The target was Dacet_2411, a bacterial protein of the UPF0102 family. Its site comprised a largely hydrophobic N-terminal tail, a lysine-rich helix and a neighboring strand.

Target sequence: MRLLFGKKGEKKAACFLEKQGYAIVEMNYRCKFGEIDIIAEKNGVLIFVEVKTRSTDKFGLGYESVTLSKQQKLFKTAQHYMVENGEMPAQFDVISIDGDTLTHIPNAFSG

Starting minibinder, 86 residues: SIDENGLTTIEELPEFLYFDIISDLEEEYVRTMEEAKKGGNKEELERKAEEIRQEIIKLILSLLKEYSEDPAFVRVLRELLAKLLQ

Modelled complex:
């Protein structure tokens, strides 16, 4: 059973994004292709956000292989979202949380 | 602060402590419900889980009163509350 609001750190990421002027459209979006931690919007651009925390972020352990597979799932999931909700400009961001420090990496990869 | 490489790093926000507390309570709730599914003491464990859910609701309501002038915090807290009240 998953947590009510997804992974640890997602609340912090959502609050940070609101403080930066993003509107949170949806959290923990799921479809048959995968899941997206946060969907946000700012200035007519959809932002698909992957949240990484210290407890789930291991340096060097299959990082490239897992990341590529995750990127492909995120791309398919984002396409599914936009088919149902309307196409608009989009980008993929990463928010990394290490203890009390949050790093936002805009446009971290291309789909 | 924002650096020249397009990365954003911020210092600790005071509200992050409350999000940690809420997340720990959610994990306890999930563990309690998973244990209830195993069949032993199901009704007792479901009552314990409901007590945890009520504790989270009480904390969120308290924070909404105390931090009413922080609109980003309030928006996230209201979303959490709405999901808990479903």
């Amino acid at each position: 059973m998953r947590l009510l609001f997804g992974k640890k750190g997602e609340k912090k990421a959502a609050c940070f994004l609101e403080k930066q002027g993003y509107a949170i459209v949806e959290m923990n979006y799921r479809c048959k292709f995968g899941e997206i931690d946060i969907i946000a919007e700012k200035n007519g651009v959809l932002i698909f956000v992957e949240v990484k925390t210290r407890s789930t972020d291991k340096f060097g352990l299959g990082y490239e292989s897992v990341t590529l597979s995750k990127q492909q799932k995120l791309f398919k999931t984002a396409q599914h979202y936009m088919v149902e909700n309307g196409e608009m400009p989009a980008q993929f961001d990463v928010i990394s949380i290490d203890g009390d420090t949050l790093t936002h990496i805009p446009n971290a990869f291309s789909g | 602060s924002i650096d020249e490489n397009g990365l954003t790093t911020i210092e600790e926000l005071p509200e992050f402590l409350y999000f940690d507390i809420i997340s720990d309570l959610e994990e306890e709730y999930v563990r309690t419900m998973e244990e209830a599914k195993k069949g032993g003491n199901k009704e007792e464990l479901e009552r314990k889980a409901e007590e945890i859910r009520q504790e989270i609701i009480k904390l969120i309501l308290s924070l909404l009163k105390e931090y009413s002038e922080d609109p980003a915090f309030v928006r996230v807290l209201r979303e959490l509350l709405a999901k808990l009240l479903q």

All structures and binding effects here were computed rather than measured, and may be mistaken. Each design was built on the best so far, the baseline, and its substitutions were kept only where stated.

## Design 1: Y29P

Tyr29, in the binder's first helix, rested against target Leu4. The predicted binding outlook for Y29P was negative. No reliable pose emerged, plausibly because proline lacks the backbone hydrogen that a helix needs.

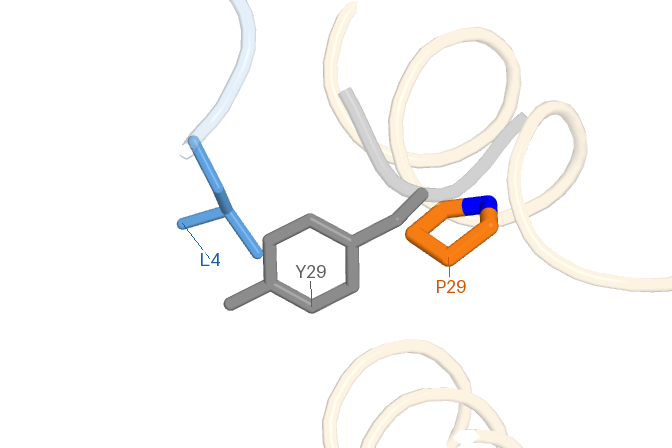
Y29P overlaid on the earlier pose, with the old side chain gray, the new one orange and target Leu4 blue. Here and below, any dashes link polar atoms that lie close in one sampled model; the discussion ignores those that don't recur across predictions.

## Design 2: L80I+K83D+L84A

Leu80, Lys83 and Leu84, in the binder's third helix, all touched target Phe5, and Leu80 also met target Lys11. With these substitutions, affinity was predicted to increase, making this the baseline.

Ile80 kept both partners, Ala84 touched target Met1, and Asp83 hydrogen-bonded to the backbone of target Arg2 and Leu3. Aspartate suits exposed backbone amides, though no single substitution could be credited.

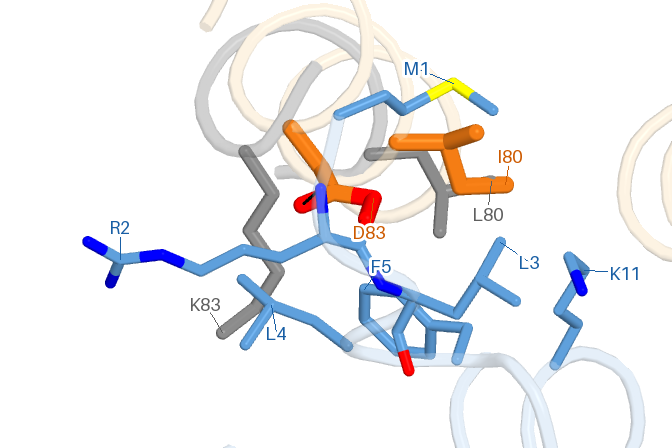
K83D and L80I beside target Met1 through Phe5 and Lys11.

## Design 3: E26I+D70A+D83F

Binder Glu26 and Asp70 formed salt bridges with target Lys11 and Lys19, respectively, while Asp83 held the target's tail. For the binder carrying these substitutions, modelled association was strongly disfavored. It could not be placed with confidence, perhaps because three acidic partners for a positively charged site disappeared together.

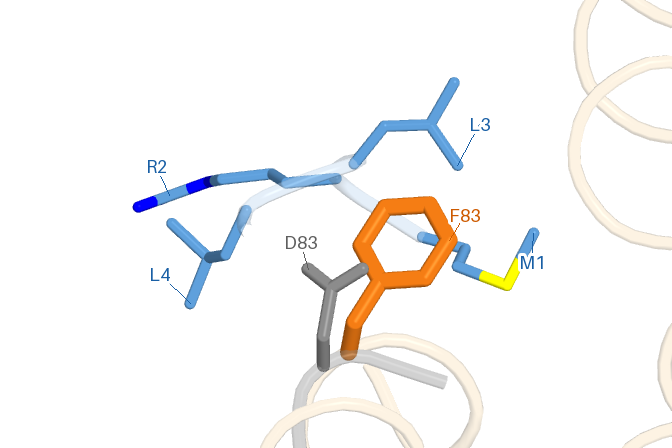
D83F overlaid on the earlier pose, near target Met1 through Leu4.

## Design 4: L7N

Leu7, on a binder strand, lay against target Ile105. The computed outlook for L7N was positive, and it joined the baseline. Asn7 kept that contact, while binder Glu26 gained a hydrogen bond to the backbone of target Phe5. The local contacts did not explain the gain.

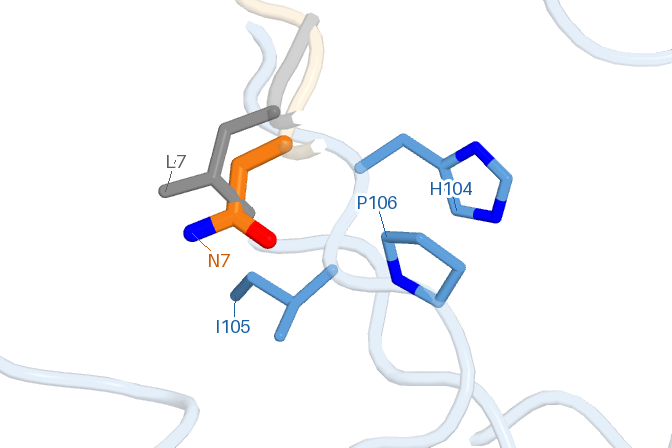
L7N beside target His104, Ile105 and Pro106.

## Design 5: F19Y

Phe19, in the binder's first helix, sat against target Lys11, Lys12 and Cys15. With F19Y, affinity was expected to fall sharply. Tyrosine kept the same neighbors, so its hydroxyl may have been crowded or buried without a hydrogen-bond partner.

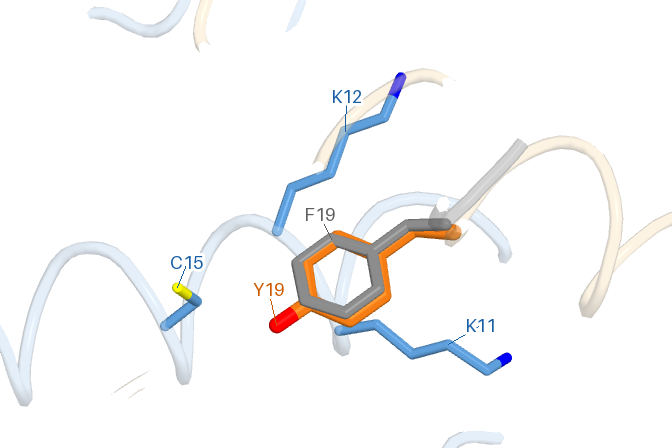
F19Y against target Lys11, Lys12 and Cys15.

## Design 6: E79M

Glu79, in the binder's third helix, touched target Met1. For the binder carrying E79M, predicted association was favored, and this became the baseline. Met79 reached target Phe5 and Ile24, a hydrophobic patch that probably suited a flexible nonpolar chain better than a carboxylate.

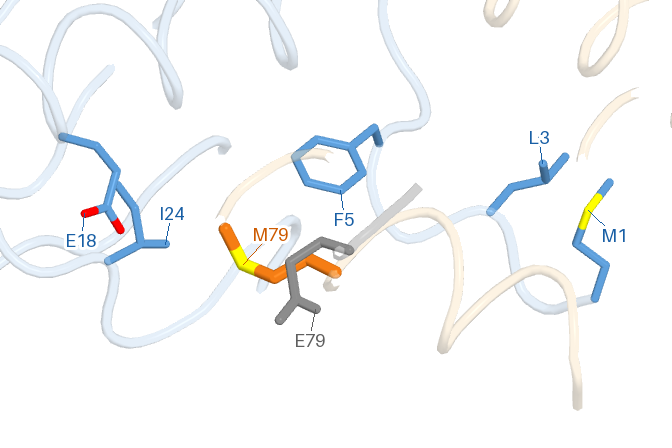
E79M near target Met1, Phe5 and Ile24.

## Design 7: E12K+D20L+I80G

Binder Glu12 and Asp20 both paired with target Lys12, and binder Ile80 touched target Phe5 and Lys11. The predicted outlook for this combination was strongly negative. No dependable pose remained. Lost salt bridges, repulsion between lysines and a helix loosened by glycine could each have contributed.

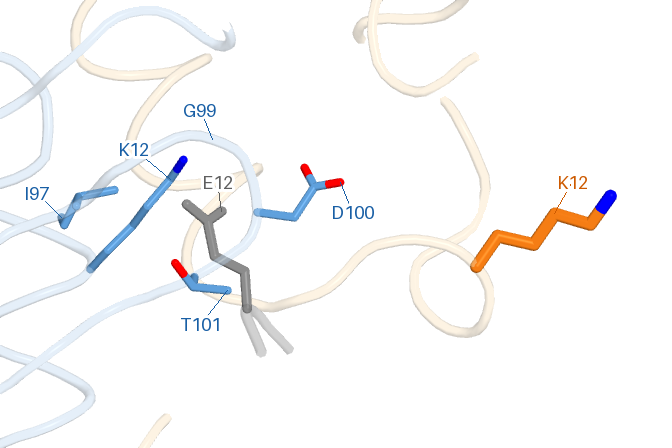
E12K overlaid on the earlier pose, near target Lys12 and Asp100.

## Design 8: E26I+V76R+A84W

Binder Glu26 paired with target Lys11, Val76 sat on target Ala14 and Cys15, and Ala84 grazed target Met1. With all three replaced, computed affinity dropped steeply. The binder's placement became uncertain. Arginine seemed ill suited to valine's small nonpolar patch, but its effect was not isolated.

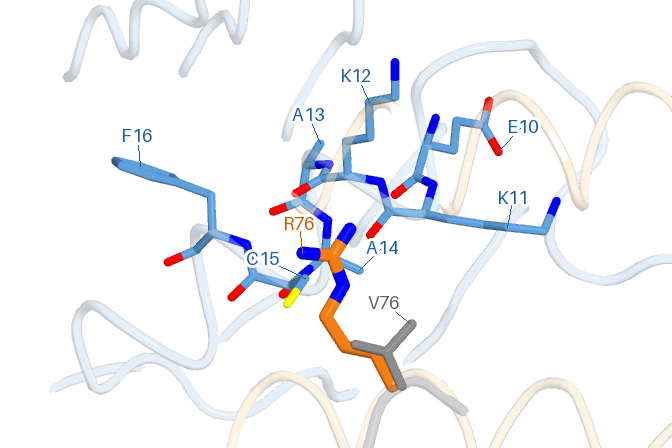
V76R overlaid on the earlier pose, near target Lys11, Ala14 and Cys15.

## Design 9: T8F

Binder Thr8 touched target Phe16 and shared a backbone hydrogen bond with target His104. For the binder carrying T8F, modelled association was disfavored. Phe8 bonded to target Leu102 instead, and binder Ile10 paired with target Asp100. The strand had apparently slipped two residues, perhaps to accommodate the ring.

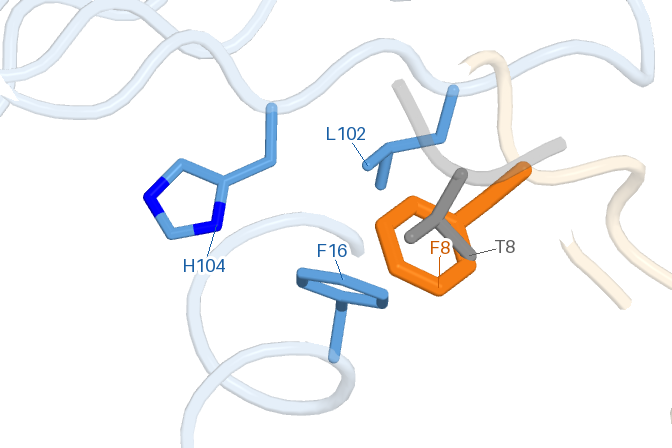
T8F near target Phe16, Leu102 and His104, with the old binder overlaid on the new pose.

## Design 10: S23W+R75N+M79Y

Binder Ser23 hydrogen-bonded to target Lys11, Arg75 paired with target Glu18, and Met79 touched target Phe5 and Ile24. The predicted outlook for this set was neutral.

Trp23 lay along target Gly6 through Lys8, Asn75 hydrogen-bonded to target Glu18, and Tyr79 reached target Glu26 and Met27. The new contacts may have offset those lost.

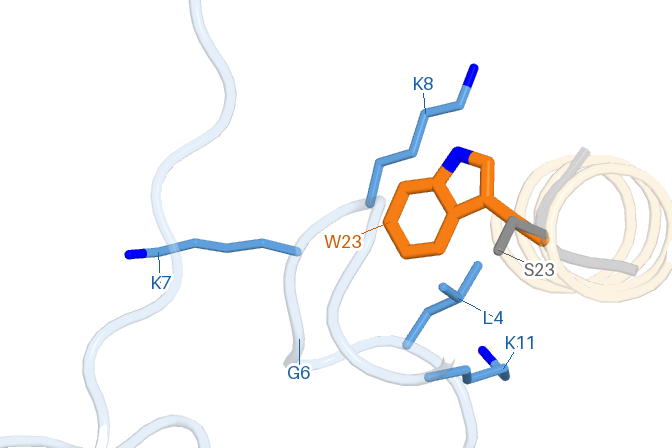
S23W beside target Gly6, Lys7, Lys8 and Lys11.

## Design 11: T8K

Binder Thr8 still met target Phe16 and the backbone of target His104. With T8K, affinity was expected to stay put. Lys8 kept both contacts and added a hydrogen bond to target Gln20. Unlike phenylalanine, this slender chain apparently fitted without shifting the strand.

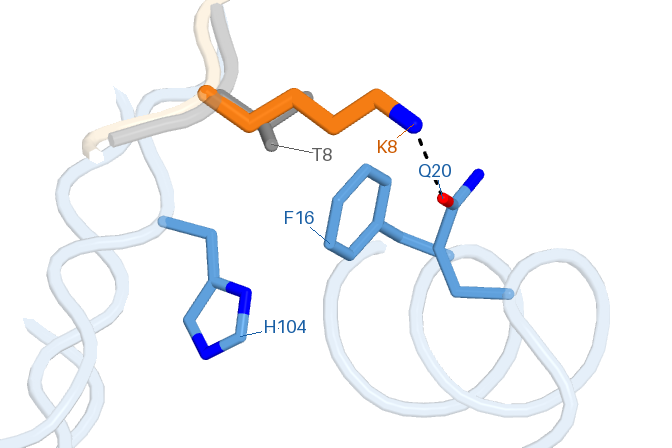
T8K beside target Phe16, Gln20 and His104.

## Design 12: F19Y

Binder Phe19, still against target Lys11, Lys12 and Cys15, was replaced again, now with Met79 present. Predicted association was disfavored relative to the baseline. Tyr19 kept those neighbors, but binder Met79 lost target Ile24. A penalty in both backgrounds, though smaller here, suggested that the hydroxyl fitted poorly.

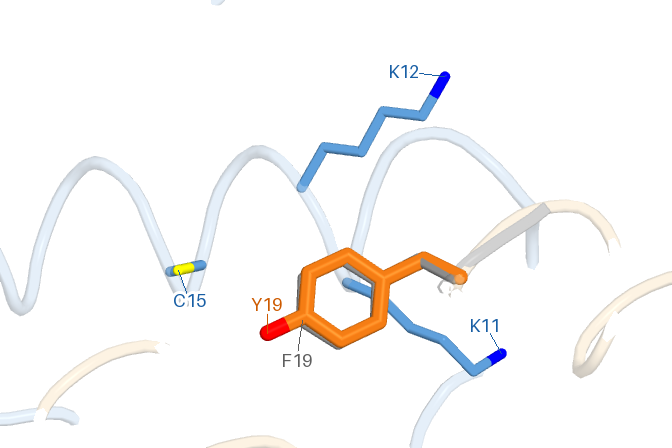
F19Y among target Lys11, Lys12 and Cys15.

## Design 13: G6W

Gly6, on the binder's strand, only brushed target Pro106. The computed outlook for G6W was negative. Trp6 scarcely reached the target, and binder Glu12 lost its salt bridge to target Lys12. Glycine's backbone freedom may have mattered more than added surface.

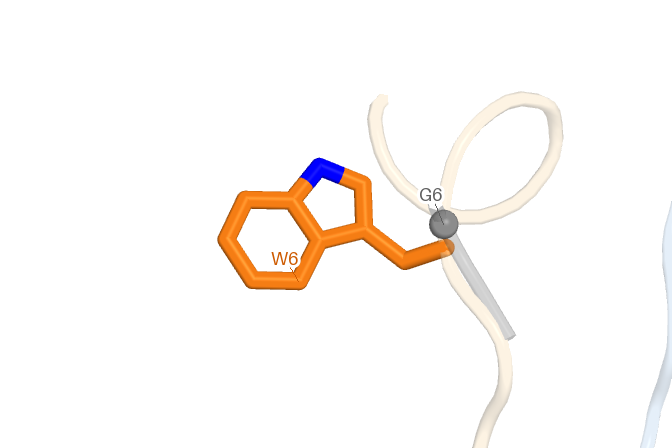
G6W, with no target residue close enough to be drawn.

## Design 14: A72V

Ala72, in the binder's third helix, nestled against target Glu18 and Lys19. With A72V, affinity was predicted to decrease greatly. Val72 kept both neighbors, but binder Phe73 lost target Cys15 and binder Val76 lost target Ala14. The branched side chain probably wedged the helices apart.

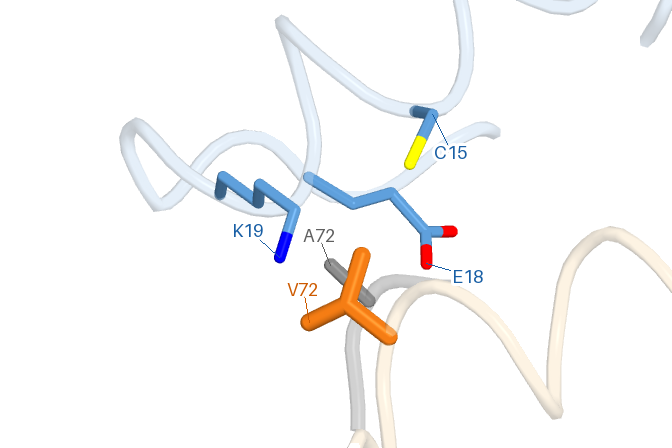
A72V beside target Cys15, Glu18 and Lys19.

## Design 15: E12L+D70Q+A84V

Binder Glu12 and Asp70 paired with target Lys12 and Lys19, respectively, and Ala84 grazed target Met1. With these substitutions, modelled association was on par with the baseline.

Both salt bridges vanished, but Leu12 kept the backbone bond to target Asp100 and reached target Leu102, while Val84 met target Met1. Either those bridges mattered little or nonpolar contact compensated.

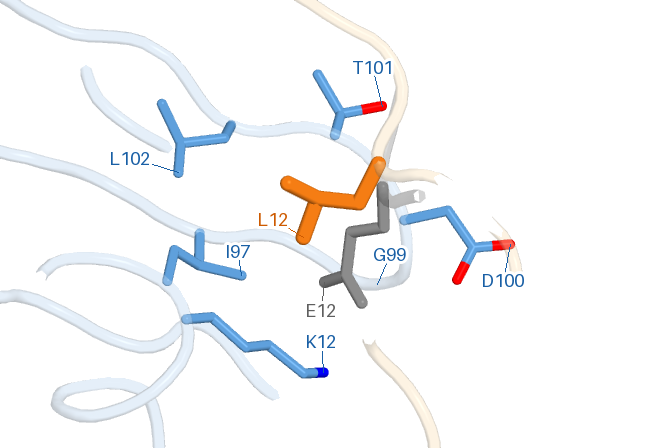
E12L near target Lys12, Asp100 and Leu102.

## Design 16: I10M+L13P

Ile10, on the binder's strand, touched target Phe16 and Leu102, and Leu13, in the following loop, touched target Lys19. The predicted outlook was positive, and both substitutions entered the baseline.

Met10 kept the backbone bond to target Leu102 and spanned target Phe16 and Lys19, while Pro13 made no lasting contact. Methionine's reach, a stiffer loop or both may have helped.

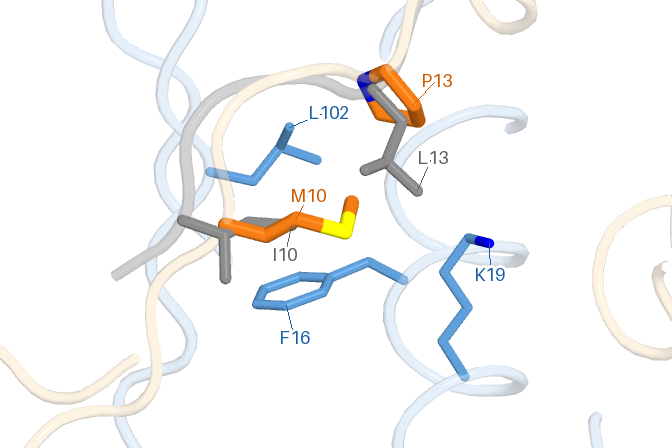
I10M and L13P near target Phe16, Lys19 and Leu102.

## Design 17: S23L+I56L+V76I

Binder Ser23 hydrogen-bonded to target Lys8 and Lys11, Ile56 touched target Met1, and Val76 sat on target Ala14 and Cys15. With all three replaced, computed affinity held about steady. Leu23 still touched target Lys8 but lost the hydrogen bonds, Leu56 kept its partner, and Ile76 added target Glu18, possibly an even trade.

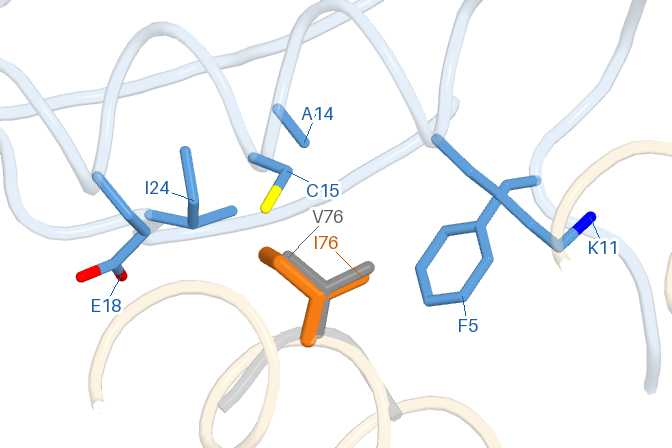
V76I beside target Ala14, Cys15 and Glu18.

## Design 18: I56L

Ile56, in the binder's second helix, touched target Met1. For the binder carrying I56L alone, predicted association roughly matched the baseline. Leucine made the same contact, suggesting that either branching pattern fitted.

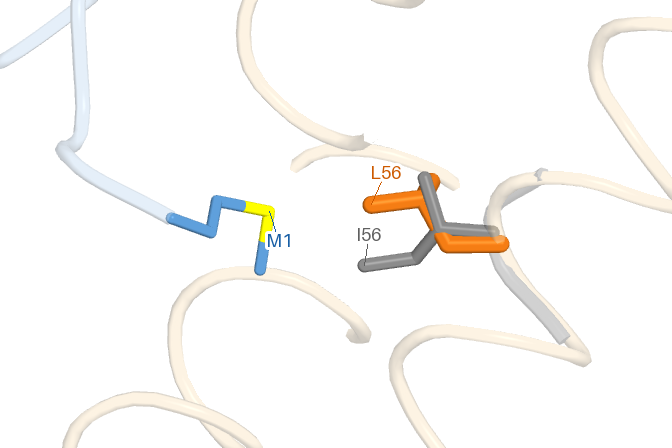
I56L beside target Met1.

## Design 19: F16E+D20W+D83Y

Binder Phe16 lay across target Lys12, Cys15 and Lys19, Asp20 paired with target Lys12, and Asp83 touched target Arg2 and Leu4. The modelled outlook for this set was strongly negative.

Glu16 gained a salt bridge to target Lys12 but lost the other contacts, Trp20 lost the aspartate's bridge, and Tyr83 stayed on the tail. Reduced cover of the target helix was a plausible cause, though not an isolated one.

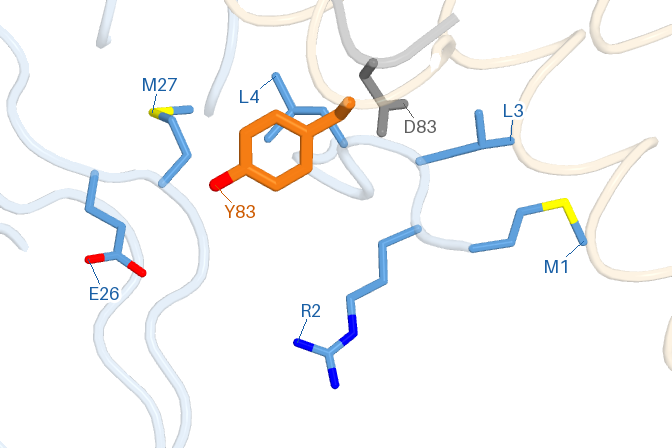
D83Y near target Arg2, Leu3 and Leu4.

## What the predictions favored

Design 16 was the overall best, with predicted binding far better than the start. It carried L7N+I10M+L13P+E79M+L80I+K83D+L84A.

Final sequence: SIDENGNTTMEEPPEFLYFDIISDLEEEYVRTMEEAKKGGNKEELERKAEEIRQEIIKLILSLLKEYSEDPAFVRVLRMILADALQ

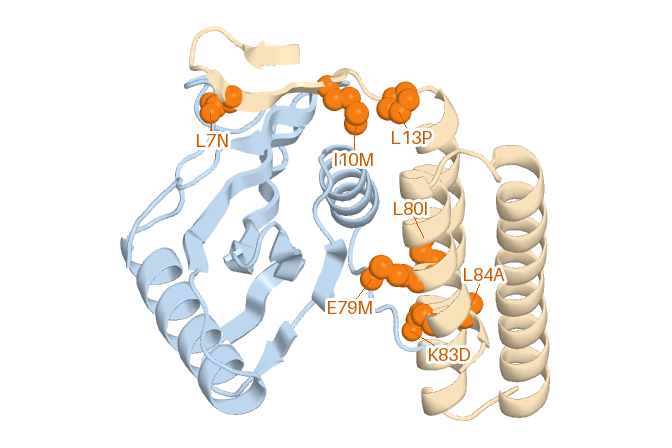
The final complex, with the target pale blue, the binder pale orange and side chains that differ from the start as orange spheres.

Against the target helix, the predictions favored a closely fitted nonpolar center: binder Phe16 and Phe19, a small Ala72, and valine or isoleucine at 76. Around it, binder Asp20, Asp24 and Glu26 met target lysines, although the worth of each salt bridge was never isolated.

Along the target strand, they favored unshifted backbone pairing through binder positions 8, 10 and 12, with threonine or lysine at 8 and Met10 accompanied by Pro13. Near the target's tail, they favored a flexible hydrophobic residue at binder position 79, plus Ile80, Asp83 and Ala84 as a group.

In the binder, the predictions argued against proline at 29, a hydroxyl on the ring at 19, extra bulk at 72, large rings at 6 or 8, and combinations that stripped the acidic side chain from 20 or 26.